Client: The target is a DUF493 domain-containing protein from Chlorobiales: MKDISFDRLQARLDEEKYPSPFVFKFIAPLERVNDVIKIFNPSPVTTKSSRNGNYISVTAELEMHSSSEIISIYRAASAIDGVILL

The starting nanobody is: QVQLVESGGGLVQAGGSLRLSCAASGRTEDIITMAWFRQAPGKEREFVAAVGLGGNTLYADSVKGRFTISRDNAKNTVFLQMNSLKPEDTAVYYCAASTLYPPRLSLTGGNYWGQGTQVTVSS

Here is the predicted structure of the unmutated complex.
């Protein structure tokens, strides 16, 4: 099974200018939210709970210096079971 | 620049199954996540399921174990297999897609929605 989106995503991100602010947004199951927050430590994140879905939105804005840096974060988040990139 | 078209809705008896499809066209290379939402009469639209980058999935508790989301990347199509359907699953089901954000703070610039497909589950 090929790694479906990361090469395409990196090619698109290579078209951007760096350094640049980038907004990461994820949805995670409640039991995985701390794993997502750890990706961004020590940078602060914003979380928002769902009322009935038992999931949490995590938002972080960071200055990114390359497409590879962004992809590394996306790969780390995708390795956490149940985490969805928005 | 992304168009989403749902299909597969219909009338089904409780306990039955339906498979919804959502075909994406246009700038589909920008899509990161595809998802299903639903809206029953008199209720707010609610999240059903999502499939994202790396193949991760997330389900609302109300559908876990009964619904399965899957994605055919070669066809830019997402499916929702709905089993053990209940009357409370009756709703208009909407396909949604998230695309890359611009590096600047646009949180809404990449969200696209289909027009919806009706699912009716009779007792």

Consultant: All structures and binding changes here are computer predictions, not laboratory measurements.

Client: What does N56I+P103Y do, numbering sequentially along each chain?

Consultant: Asn56 in CDR2 hydrogen-bonds to the target backbone at Ser78, Ile80 and Val83, while Pro103 in CDR3 grazes target Phe22 and Val23. The pair is predicted to diminish binding sharply, and no reliable pose emerges. Isoleucine cannot make those side-chain bonds, though either edit could be responsible.

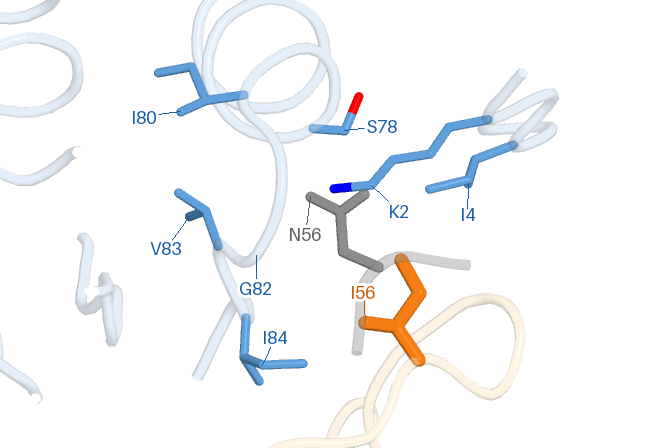
N56I near target Ser78, Ile80 and Val83, with the old side chain gray, the new one orange and the target blue. The close-ups each come from a single predicted structure, whose polar contacts are dashed; a bond that most other predictions lack is treated as absent in the text.

Client: And L53Y+L105W?

Consultant: Leu53 in CDR2 rests against target Phe6 and Leu85, its backbone bonding to Ser78; Leu105 has no steady partner. Predicted binding is about unchanged. Tyr53 meets target Ile4, Phe6 and Leu9 and bonds to Ser5's backbone, apparently an even trade, while Trp105 stays unengaged.

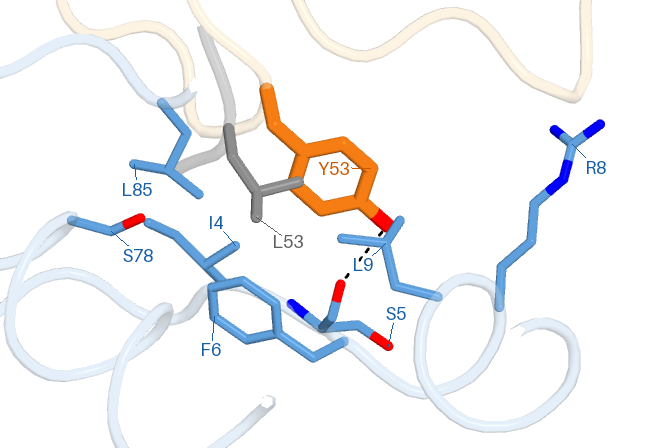
L53Y near target Ile4, Phe6 and Leu9.

Client: What about I32L, where the CDR1 isoleucine touches target Leu85?

Consultant: This is predicted to boost binding and becomes the reference. Leu32 reaches target Leu9 and Leu86. Branching farther from the backbone probably fits this hydrophobic patch better.

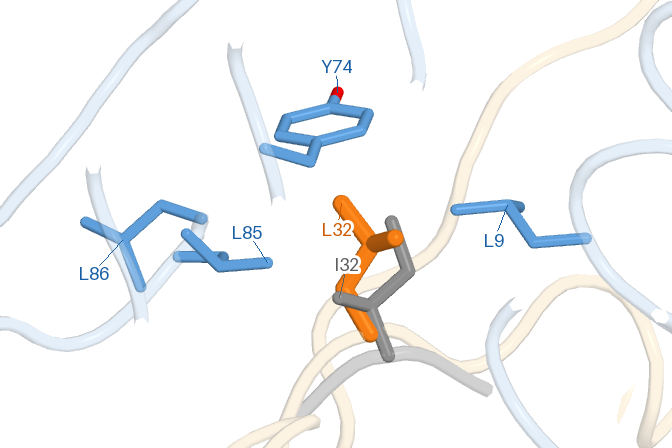
I32L near target Leu9, Leu85 and Leu86.

Client: How does Y59I+P103N fare?

Consultant: Binder Tyr59 makes a backbone hydrogen bond to target Tyr55, and Pro103 has no steady contact. The variant is predicted to bind more weakly. Ile59 keeps the bond and Asn103 brushes target Glu16, so the contacts leave the loss unexplained.

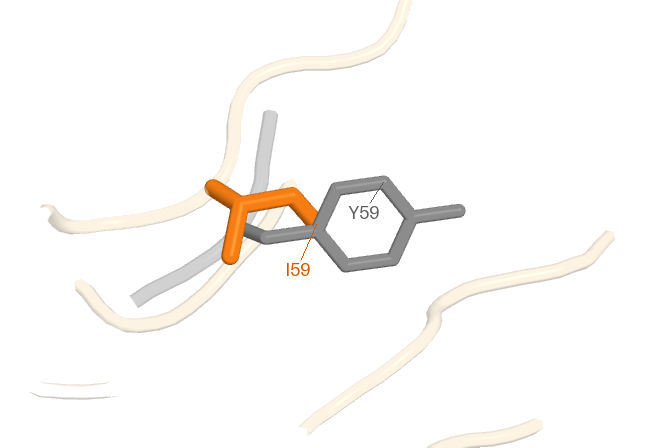
Y59I, with no target residue close enough to draw.

Client: The next round is L53Q+P103K.

Consultant: Leu53 lies against target Phe6 and Leu85, and Pro103 is free. Together the edits are predicted to destabilize the complex greatly. Gln53 trades those partners for target Ile4, and Leu32 loses target Leu86, although Lys103 reaches target Phe22 and Tyr74. Glutamine may be too polar here, or CDR3 may need proline's rigidity.

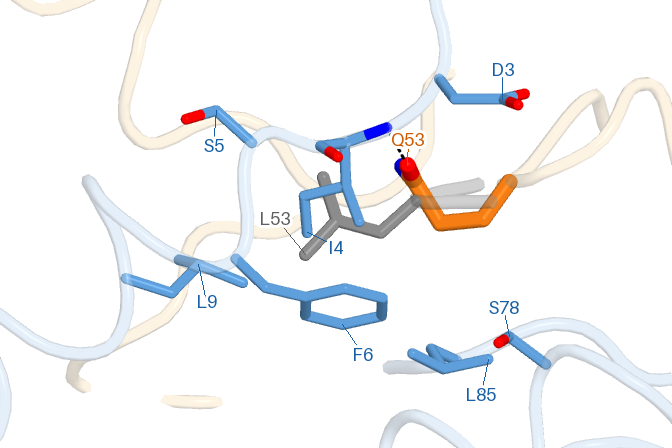
L53Q near target Ile4, Phe6 and Leu85.

Client: What of L53I+R104S, replacing that same leucine and a CDR3 arginine bonded to target Ser20?

Consultant: Predicted binding holds level, so the reference stays. Ile53 covers target Ser5, Phe6, Leu9 and Leu85, while Ser104 has no lasting contact. Keeping position 53 hydrophobic seems sufficient, and the Ser20 bond looks dispensable.

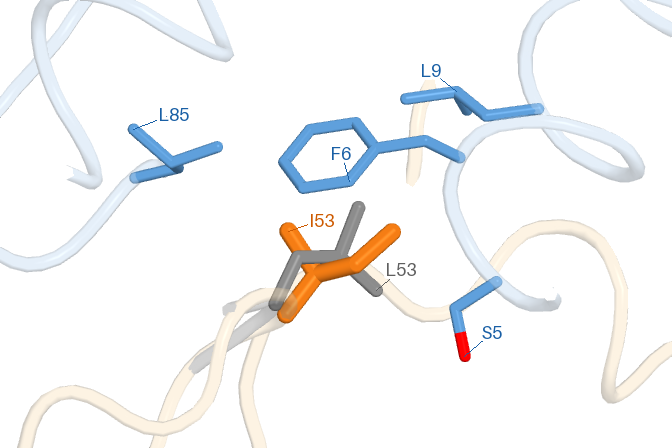
L53I near target Ser5, Phe6, Leu9 and Leu85.

Client: And T33L+L58W?

Consultant: Thr33 in CDR1 touches target Ile84 and bonds to Leu85's backbone; Leu58 in CDR2 sits against target Tyr55 and Ile84. The pair is predicted to bind far more weakly, with no trustworthy pose. Losing threonine's hydroxyl or crowding the target strand with tryptophan could each explain it.

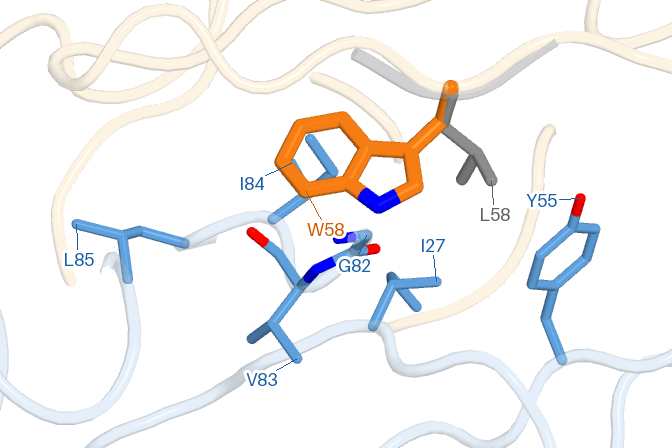
L58W laid onto the earlier pose, near target Ile27, Tyr55 and Ile84.

Client: What happens with T108W, at a CDR3 threonine lacking a steady partner?

Consultant: The complex is predicted to be about as stable, and the edit is not kept. Trp108 reaches target Ile27, Ser50 and Tyr55, but added contact alone evidently need not help.

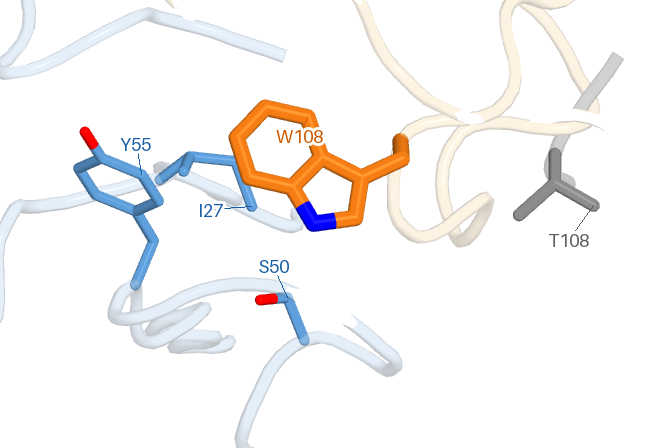
T108W near target Ile27, Ser50 and Tyr55, with the old binder laid onto the new pose.

Client: And G54V, where the CDR2 glycine skims target Phe6 and Ser78?

Consultant: It is predicted to diminish binding. Val54 finds target Met1, but Leu32 loses target Leu86 and Asn56 loses its bond to target Ile80. In this setting, the added bulk seems to unsettle nearby contacts.

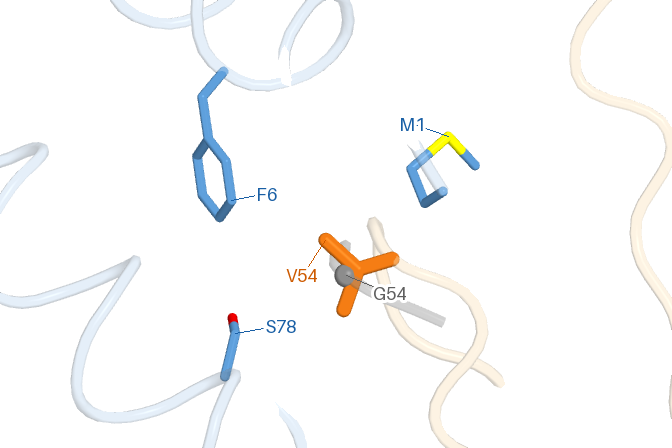
G54V near target Met1, Phe6 and Ser78.

Client: How about R27K+L58S?

Consultant: Binder Arg27 lies near the like-charged target Arg12, and Leu58 contacts target Tyr55 and Ile84. This variant is predicted to bind more weakly. Lys27 retains the repulsion, while Ser58 gives up Tyr55 and bonds to target Gly82's backbone in a shifted pose. A polar bond may poorly replace leucine's hydrophobic cover.

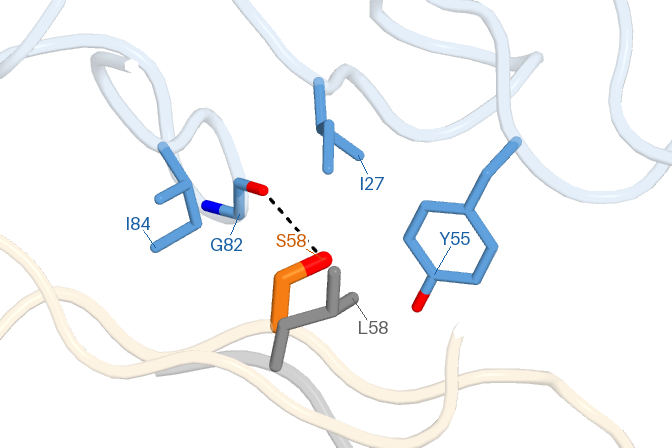
L58S near target Tyr55, Gly82 and Ile84.

Client: What does N56S+L58V do to Asn56's bonds with the target backbone and Leu58's hold on target Tyr55 and Ile84?

Consultant: The pair is predicted to destabilize the complex severely. The pose moves, and Val58 still reaches both partners, but Ser56 only grazes target Val83 and Ile84. The lost asparagine bonds are the likelier cause, though neither edit is isolated.

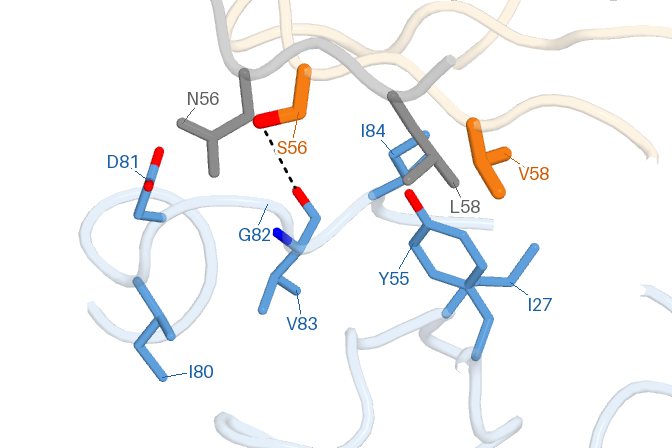
N56S+L58V near target Tyr55, Ile80, Val83 and Ile84.

Client: And G54D, at the glycine beside target Phe6 and Ser78?

Consultant: It is predicted to diminish binding. Asp54 makes only glancing contacts, Leu53 loses target Phe6 and Leu85, and Asn56 loses target Ser78. As with valine, a side chain here appears to disturb its neighbors.

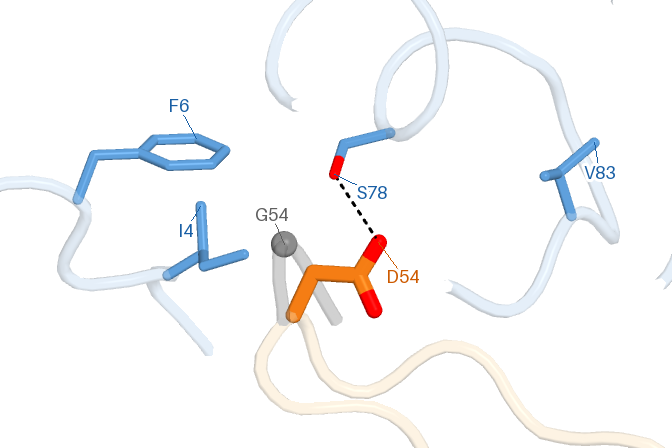
G54D near target Phe6, Ser78 and Val83.

Client: What about G52D+T108W?

Consultant: Gly52 in CDR2 just brushes target Ile84, and Thr108 is unengaged. The combination is predicted to bind more tightly, and both edits enter the reference. In a shifted pose, Asp52 lies against target Ile84 and Leu85 and bonds to Leu85's backbone, while Trp108 meets target Ile27. Since T108W alone changes little, Asp52 probably drives the gain, perhaps with the tryptophan's help.

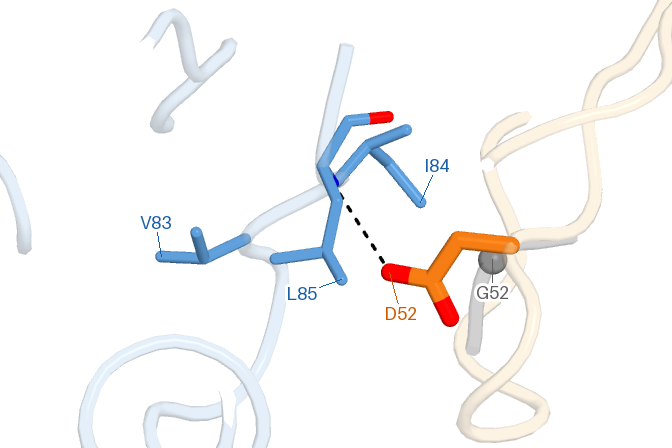
G52D near target Val83, Ile84 and Leu85.

Client: Next comes L53I+Y101N.

Consultant: Leu53 now touches target Ser5, Phe6 and Leu85, and Tyr101 in CDR3 touches target Arg12, Glu16 and Phe22. Predicted binding hardly moves, so the reference stands. Ile53 stays on the hydrophobic patch, and Asn101 keeps Phe22 and bonds to target Val23's backbone, possibly offsetting the lost ring.

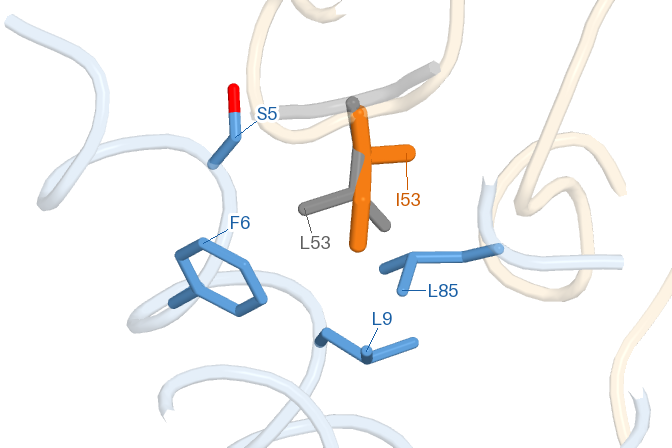
L53I near target Phe6, Leu9 and Leu85.

Client: And D52P+R104K?

Consultant: Asp52 bonds to target Leu85's backbone, while Arg104 grazes target Val23. These edits are predicted to diminish binding steeply. The pose shifts and Pro52 retains only target Ile84, although Lys104 bonds to the target backbone at Val23 and Leu86. Proline likely costs the Leu85 bond and may distort CDR2.

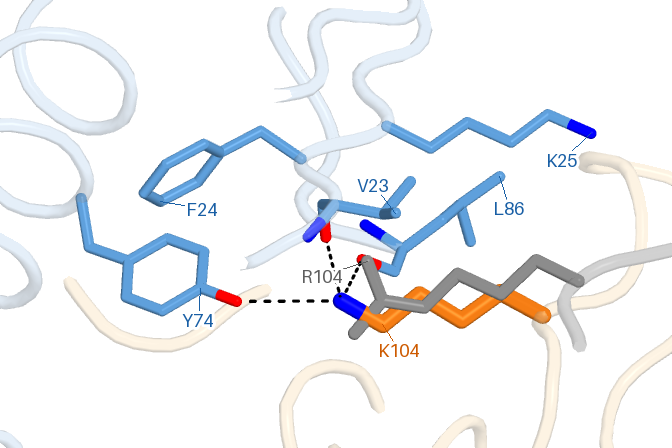
R104K near target Val23 and Leu86.

Client: How does R27M+S98R fare?

Consultant: Arg27 sits near target Arg12 and forms a salt bridge with target Glu15; Ser98 in CDR3 touches target Leu86. The variant is predicted to bind much more weakly. Met27 loses the bridge, Arg98 still touches Leu86, and Tyr101 leaves target Glu16 and Phe22. Either the missing bridge or crowding by Arg98 could be responsible.

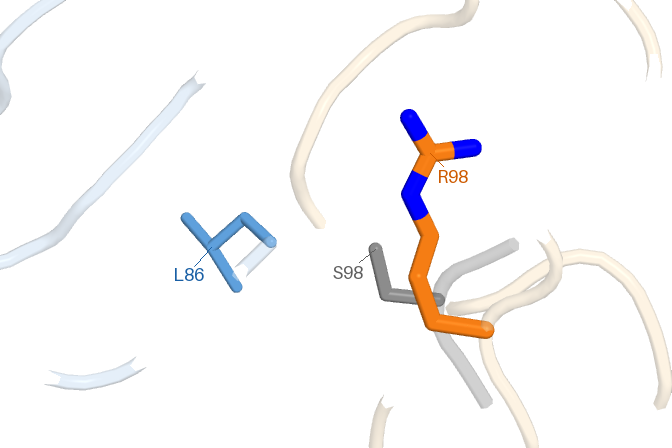
S98R near target Leu86.

Client: What about G54V+L107F?

Consultant: Gly54 skims target Phe6 and Ser78, and Leu107 in CDR3 contacts target Ile27 and Ser57. The pair is predicted to stabilize the complex and becomes the reference. Val54 meets target Lys2 and Phe6, while Phe107 spreads over target Ile27, Ser50 and Tyr55. G54V alone is unfavorable in the earlier round, so the aromatic ring may outweigh it, or the pose accompanying Asp52 and Trp108 may suit valine better.

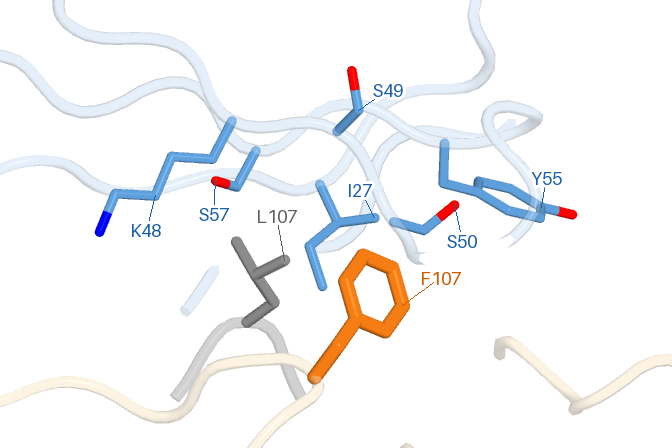
L107F near target Ile27, Ser50 and Tyr55.

Client: And V54E+R104Y?

Consultant: Val54 touches target Lys2 and Phe6, and Arg104 now bonds to the target backbone at Val23 and Leu86. The edits are predicted to destabilize the complex markedly. Glu54 keeps only Phe6, and Tyr104 has no steady partner. Losing arginine's bonds may matter in this pose, as may placing a charge beside Phe6.

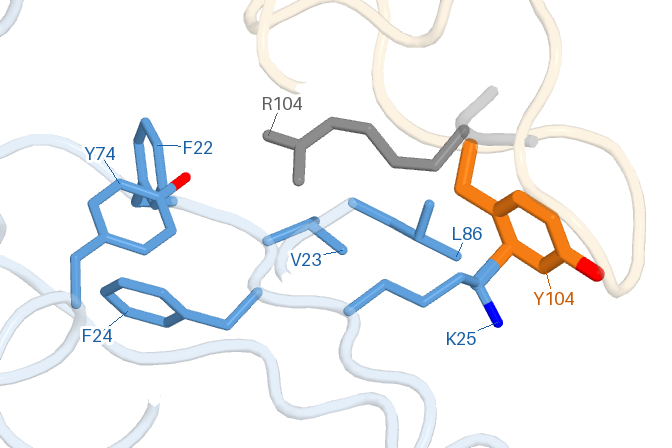
R104Y near target Val23 and Leu86.

Client: Which design is best overall?

Consultant: The one carrying I32L+G52D+G54V+L107F+T108W is predicted to bind far more tightly than the start, with a confidently modelled interface: QVQLVESGGGLVQAGGSLRLSCAASGRTEDILTMAWFRQAPGKEREFVAAVDLVGNTLYADSVKGRFTISRDNAKNTVFLQMNSLKPEDTAVYYCAASTLYPPRLSFWGGNYWGQGTQVTVSS

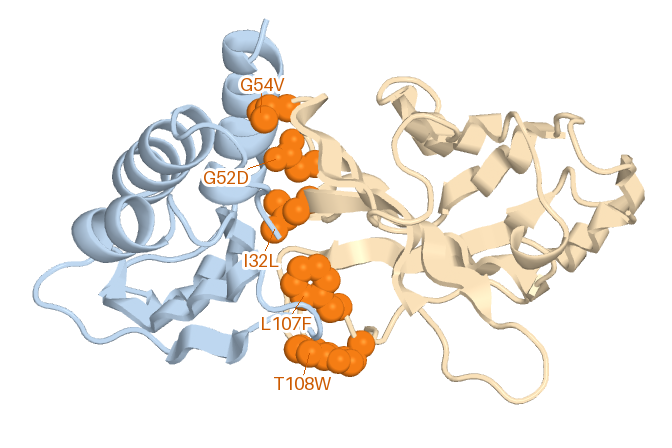
The final complex, with the target pale blue, the binder pale orange and changed side chains as orange spheres.

Client: So what does this target want?

Consultant: The predictions favor hydrophobic cover on two surfaces. Target Phe6, Leu9, Leu13 and Leu86 take binder Leu32, Leu100 and a largely nonpolar residue at 53. Target Ile27, Tyr55 and Ile84 take binder Leu58 and Phe107. They also favor hydrogen bonds to the target backbone: Thr33 and Asp52 to Leu85, Asn56 to Val83, and, in the final pose, Arg104 to Val23 and Leu86. Binder Asp30 and Glu44 add salt bridges to target Arg12 and Arg51, though no edit tests them.

The predictions disfavor acidic residues at 54, where valine's value depends on its context. Replacing Thr33, Asp52, Asn56, Leu58 or Pro103, or putting glutamine at 53 or arginine at 98, also looks risky, although that evidence comes from paired edits.